Student: How does a small protein hold on to a site that mixes greasy strand surfaces, charged side chains and a histidine-lined pocket? The target is cysteine dioxygenase from Nocardioidaceae, and the binder is an 80-residue minibinder.

Target: MQPLLDAIRTYADDEDLLARVQVPVTGREFHLLRRDDDVEVWMIVWAPGASTGFHDHGTATTAFTVLQGSLVEHNWLGGLQIADIGPGDARAHAAGHVHDVRNVGSRPAISLHAYAPRLDAMHNYRFLGDRITLIGAEPGRA

Starting binder: SAAEDEKLFAAAVKAVLPQVRDEGAREIIKSVIDGLGEPEVQRSVRAFLRSEKDRYIVLLFLILLDEYADMKTGRPRGFA

Structure prediction before any mutation:
């Protein structure tokens, strides 16, 4: 987990990174920052109301932080656990962790996400109130 | 199918109802099962959620609204 957090901090300290951002009208925009044999790092820009749905990252461990705005994380631990993630906060999760992340605010949010090993197959889940069910697998984003 | 999707959504809403203590909120939530596809119901639900003070309930319903939309499109929104 600490190596992923360190990778995120490198990009979080890059003051020029945010200057290149365009906020989408809806949904999310994805910017690949690094992909090598061991680590994959993305910047994600979240329009107001944007969300992921419930998913995991397969065999990858993950970490993320917020650079601007705020996000809400709904962690599935047999029930929902809610975490608010603002600038300077970080979260890290072991392989197989299922969560939903969303921008519930009225302003855009920007986050950095790191994965190790590189994203391969990930799974999406349907939320049914008191349980989740597997929808299917999808590959990592090219 | 559309009918199967509506049944799954109704089941999800019913699973959430025991977590909602306020009777007014429960009535609005029940109305969602049969009518969320209608614009008037969607506006009413969103107005309720803007005024609702129990943050857990608000977040839970934002999730359910997105799940409903995903069912209608047949496509999950994906990962972070």
């Amino acid at each position: 987990m600490q190596p992923l957090l360190d990778a995120i901090r490198t990009y979080a300290d890059d003051e020029d990174l945010l200057a290149r951002v365009q906020v989408p009208v809806t949904g999310r925009e994805f910017h690949l920052l690094r992909r090598d044999d061991d680590v994959e790092v993305w910047m994600i820009v979240w329009a107001p109301g944007a969300s992921t749905g419930f998913h995991d990252h397969g065999t990858a461990t993950t970490a993320f932080t917020v650079l601007q705005g705020s996000l809400v994380e709904h962690n599935w631990l047999g029930g929902l656990q809610i975490a608010d993630i603002g600038p300077g906060d970080a979260r890290a999760h072991a392989a197989g962790h299922v969560h939903d992340v969303r921008n519930v605010g009225s302003r855009p949010a920007i986050s950095l996400h790191a994965y190790a090993p590189r994203l391969d197959a990930m799974h999406n889940y349907r939320f049914l109130g008191d349980r989740i069910t597997l929808i299917g697998a999808e590959p990592g984003r090219a | 199918s559309a009918a199967e999707d509506e049944k799954l959504f109704a089941a999800a809403v019913k699973a959430v109802l025991p977590q909602v203590r306020d009777e007014g909120a429960r009535e609005i939530i029940k109305s969602v099962i049969d009518g969320l596809g209608e614009p008037e119901v969607q506006r009413s639900v969103r107005a309720f959620l803007r005024s609702e003070k129990d943050r857990y309930i608000v977040l839970l319903f934002l999730i359910l609204l997105d799940e409903y939309a995903d069912m209608k499109t047949g496509r999950p929104r994906g990962f972070a």

Tutor: It has to match oily and polar patches in turn. Every structure here is computed, and each verdict on binding is a prediction from a modelled interface, not a measurement. Initially, the binder's fourth helix lies across the target's strands, its first helix touches a loop, and its tail reaches the pocket. Each variant is made from the best design so far, the baseline.

Student: True or false: relative to the baseline, A12L/L60F would favor binding.

Tutor: False; it is predicted to disfavor binding greatly. Binder A12, in the first helix, rests against target L128, and L60, in the fourth, against target L80 and F127. The variant has no reliable pose, so crowding by the larger side chains is only a guess.

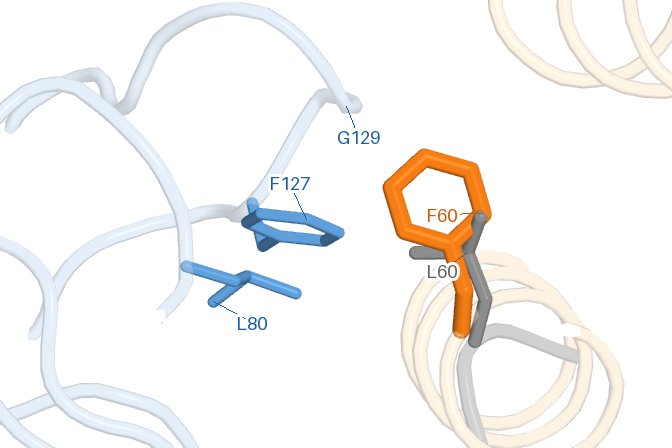
L60F near target L80 and F127, with the old side chain gray, the new one orange and target residues blue. Only one of the repeated predictions is pictured each time, with dashes for its possible hydrogen bonds; the text goes by what most predictions agree on, which may be fewer bonds.

Student: Does S51R/G78F do anything to binding at all?

Tutor: Not really; the prediction is neutral, and the baseline stays. Binder position 51, in the third helix, makes no lasting contact either way. In the tail, G78 trades a backbone hydrogen bond with target T52 for phenylalanine's glancing contacts around the pocket.

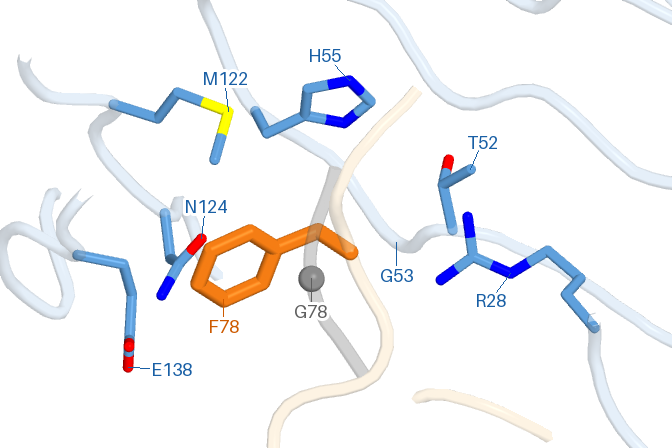
G78F among target R28, T52, H55, N124 and E138.

Student: Is my colleague right that Y56W/D66S binds more poorly?

Tutor: Yes, according to the prediction. On the fourth helix, tryptophan adds target L80 to tyrosine's contact with I82. But serine offers only a hydrogen bond to target R102, where D66 forms a salt bridge, and binder L60 and L64 lose target F127. Those losses may outweigh the gain.

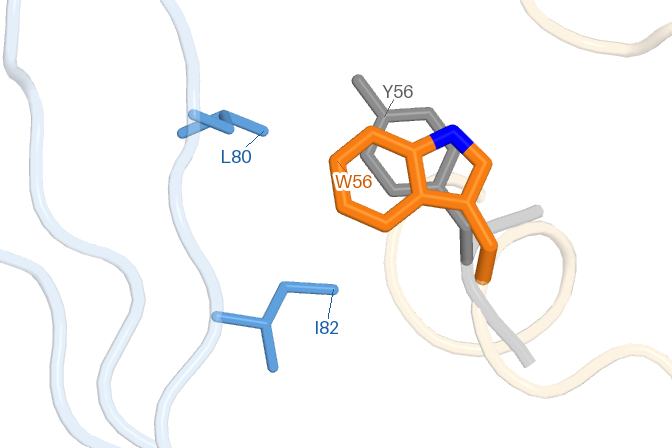
Y56W beside target L80 and I82.

Student: Would you expect A15I/F79Y to help the binder engage?

Tutor: No, it is expected to hinder engagement. Binder position 15, in the first helix, keeps target G129 and D130. The ring at 79 leaves target L119, M122 and R141 for the pocket, hydrogen bonding to H113 and Y115, while binder A80 loses target W46. The tyrosine may displace the tail's tip.

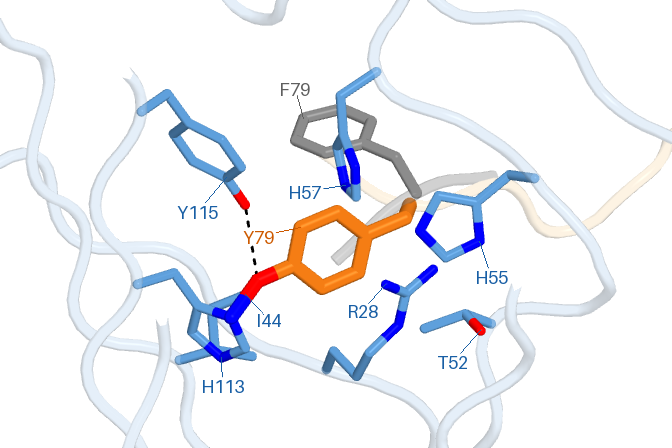
F79Y among target H55, H57, H113 and Y115.

Student: Does Y56Q/D66T weaken or strengthen the association?

Tutor: It weakens the predicted association. Glutamine still touches target I82, but threonine, like serine, reduces the salt bridge with target R102 to a hydrogen bond. That suggests the charge matters, though both variants also alter binder position 56.

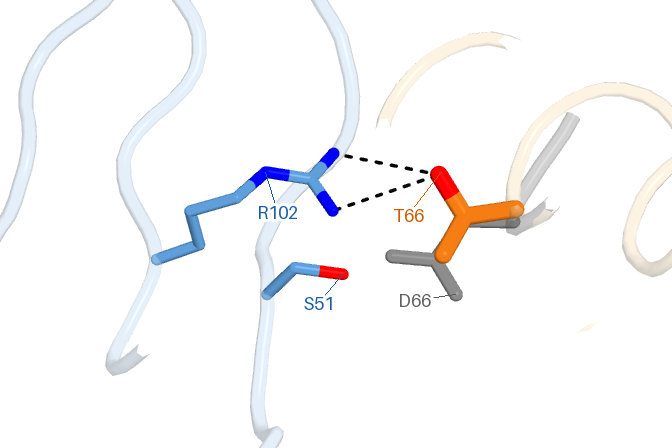
D66T beside target S51 and R102.

Student: Would L64R/E67Y hurt how the binder sticks?

Tutor: Yes, it's predicted to hurt badly. Both original fourth-helix residues lie against target F127, and E67 also bonds to its backbone and pairs with target R126. No dependable pose emerges; losing oily contact and charge pairing together is a plausible cause.

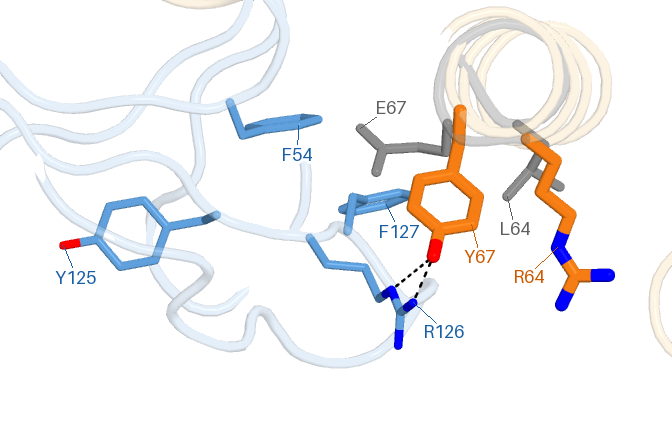
L64R/E67Y near target R126 and F127.

Student: True or false: R55I/F79S would favor binding.

Tutor: False; computed binding is far worse. Isoleucine cannot replace the salt bridge from fourth-helix R55 to target D84, and serine lacks the ring that meets target L119 and M122. Either loss could matter, but the variant cannot be placed with confidence.

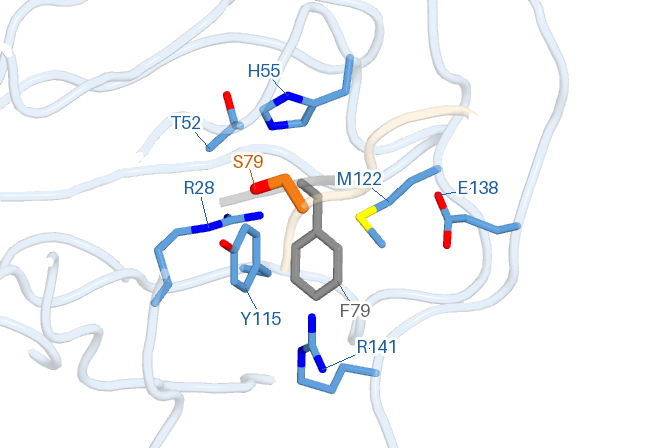
F79S near target R28, M122 and R141.

Student: Does R55P/G78F change binding at all?

Tutor: Yes, it greatly weakens predicted binding. Proline removes the charge that pairs with target D84 and may distort the helix, while phenylalanine replaces the glycine bonded to target T52. With no trustworthy pose, the explanation stays tentative.

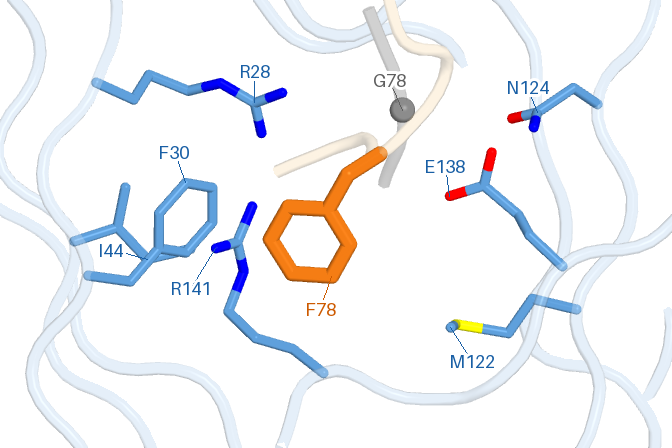
G78F near target R28, F30 and M122, with the variant laid onto the earlier design's pose.

Student: My colleague thinks Y56V/R77D binds more poorly. Do you agree?

Tutor: Yes, the prediction agrees. Valine only grazes target I82. In the tail, aspartate gives up R77's hydrogen bond to target S51 and pairs with target R141, but also sits near E138, whose negative charge may repel it.

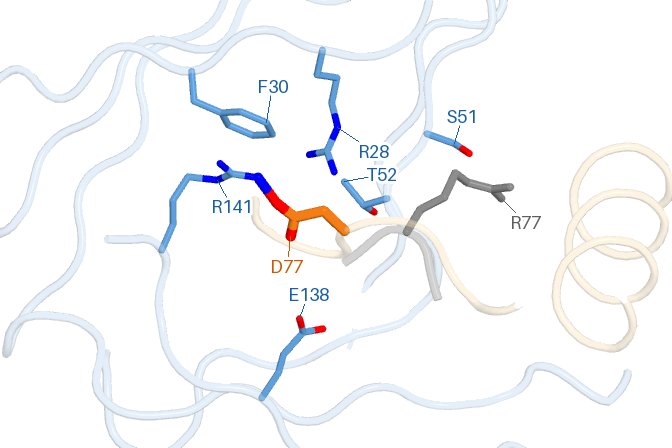
R77D among target S51, E138 and R141.

Student: Would you expect I28K/L62S to help engagement?

Tutor: Yes, it is predicted to help greatly, and it becomes the baseline. Binder position 28, in the second helix, has no stable contact before or after, and serine at fourth-helix position 62 gives up target V104. Elsewhere, binder L64 gains target L128 and R77 gains target I135, while binder L59 loses target V72 and H74. These shifts don't readily explain so large a gain, and neither mutation can take sole credit.

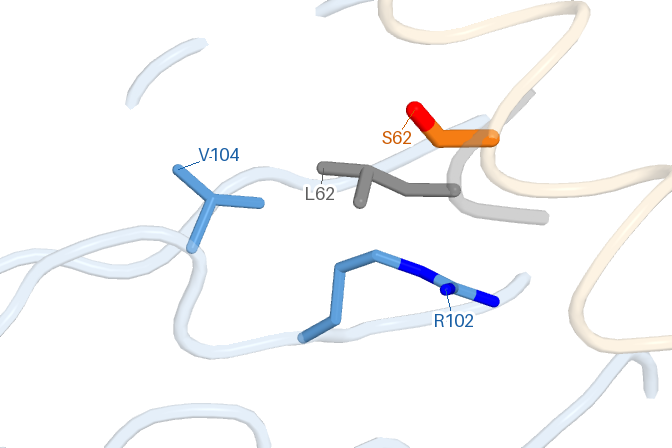
L62S beside target R102 and V104.

Student: Does L59P/L60R weaken or strengthen the association?

Tutor: It sharply weakens the modelled association. Proline still touches target I82 and adds H74, but lacks the backbone NH that helps hold a helix together. Arginine meets target L80 instead of F127, bringing charge to an oily patch. Either could be costly.

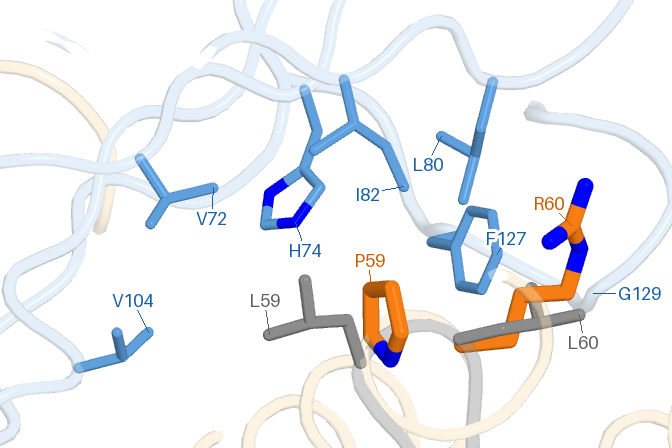
L59P/L60R among target H74, L80, I82 and F127.

Student: Would Y56N/G78F hurt how it sticks?

Tutor: Yes, it's predicted to hurt. Asparagine keeps target I82 but loses L80. Phenylalanine reaches target F30 and R141, yet the backbone bond to T52 disappears, perhaps because the tail shifts to fit the ring.

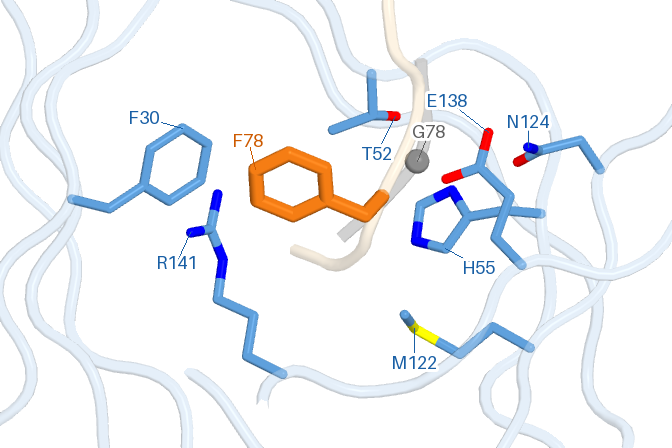
G78F among target F30, T52 and R141.

Student: True or false: D34E/Y56N would favor binding.

Tutor: True; predicted binding improves, and both mutations join the baseline. Binder position 34, in the second helix, makes no persistent contact either way. Asparagine again keeps only target I82, and binder L64 loses target L128, so the contacts don't explain the gain. Since the previous variant shares Y56N, the accompanying mutation evidently matters.

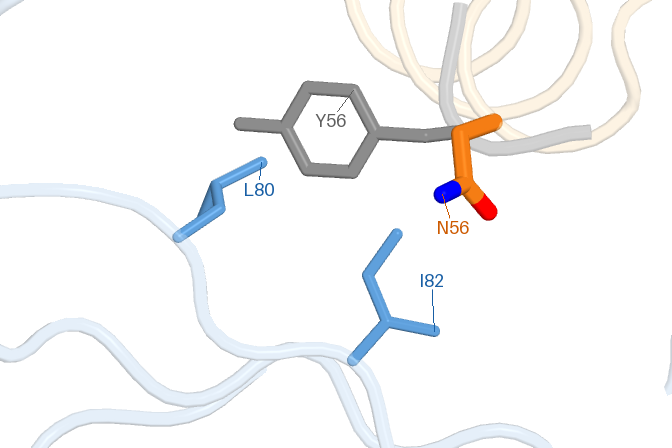
Y56N beside target L80 and I82.

Student: Does E52D/L59A do anything to binding?

Tutor: Yes, computed binding is much weaker. Binder position 52, in a loop, has no steady partner in either form. Alanine touches target V72 instead of I82 and V104, and binder L60 and L64 lose target F127. Perhaps the helix settles differently without leucine's bulk.

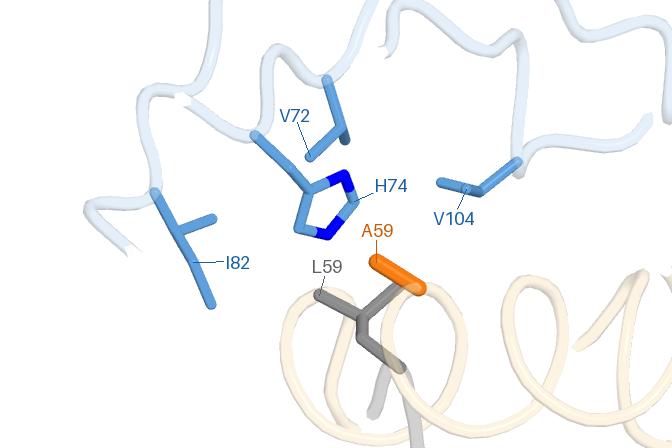
L59A among target V72, I82 and V104.

Student: Is it true, as my colleague suspects, that L59I/M71R binds more poorly?

Tutor: Yes, far more poorly in the prediction. Isoleucine, which branches nearer the backbone, keeps target V104 but swaps I82 for H74. Binder M71, on the fourth helix, lies against target R126, whereas arginine loses that contact, possibly through repulsion.

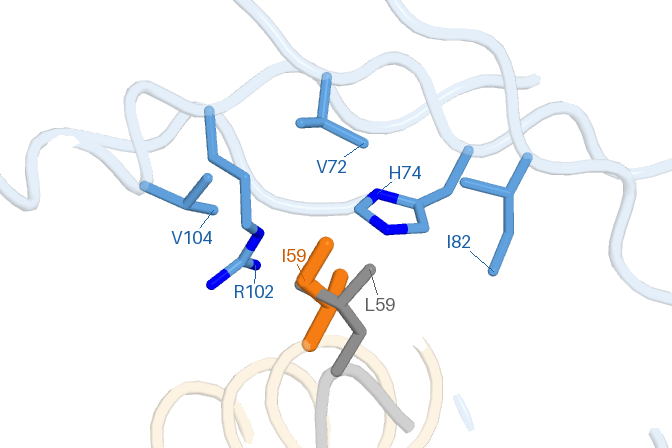
L59I among target H74, I82 and V104.

Student: Would you expect M71R/G78P to help engagement?

Tutor: No, it is expected to hinder it severely. Here arginine does touch target R126, putting like charges together. Proline meets target F30, but the hydrogen bonds from glycine's backbone to target T52 and N124 vanish, plausibly because proline is rigid and has no NH to donate.

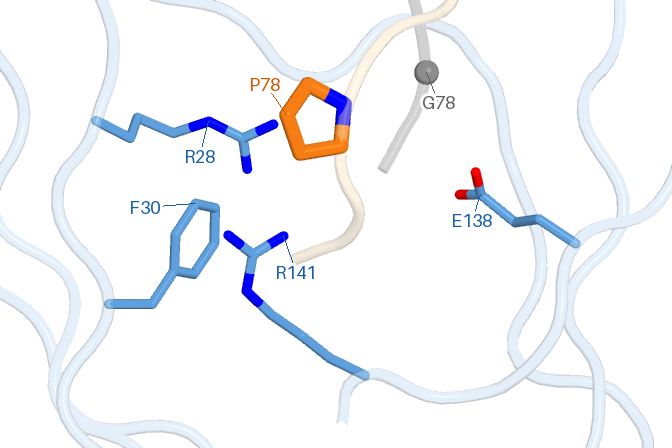
G78P near target R28 and F30, with the old binder laid onto the new pose.

Student: Which design comes out best overall?

Tutor: The one carrying I28K/D34E/Y56N/L62S. It is predicted to bind far better than the start, with a confidently modelled interface.

Final binder: SAAEDEKLFAAAVKAVLPQVRDEGAREKIKSVIEGLGEPEVQRSVRAFLRSEKDRNIVLLFSILLDEYADMKTGRPRGFA

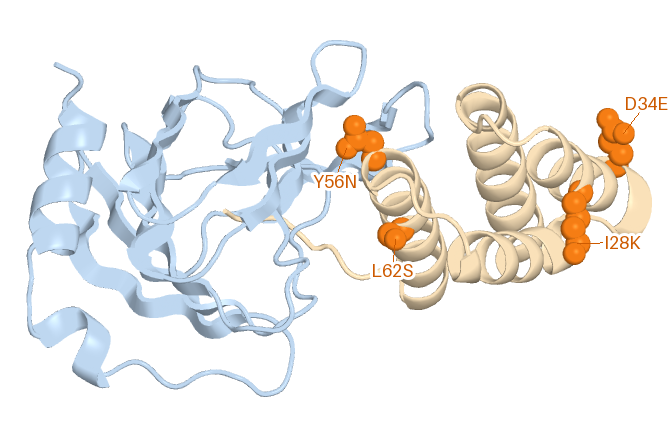
The final complex, with the target pale blue, the binder pale orange and side chains that differ from the start as orange spheres.

Student: So what does this target want from a binder?

Tutor: The predictions favor a helix with an aliphatic face: binder L59 against target I82 and V104, and binder L60, I63 and L64 around target F127. Complementary charges flank it, with binder R55, D66 and E67 pairing with target D84, R102 and R126, respectively. Uncharged binder M71 also rests on R126, and small A12 and A15 meet the neighboring target loop.

In the tail, they favor a backbone free to hydrogen bond at G78, phenylalanine at 79 against target F30, W42, L119 and M122, and A80 offering its backbone to the pocket histidines. Polar side chains are accommodated at binder positions 56 and 62.

Because the mutations come in pairs, individual blame is uncertain, but the predictions argue against proline in the binding helix or at 78, arginine at 60, 64 or 71, reshaping L59 or F79, and giving up the salt bridges.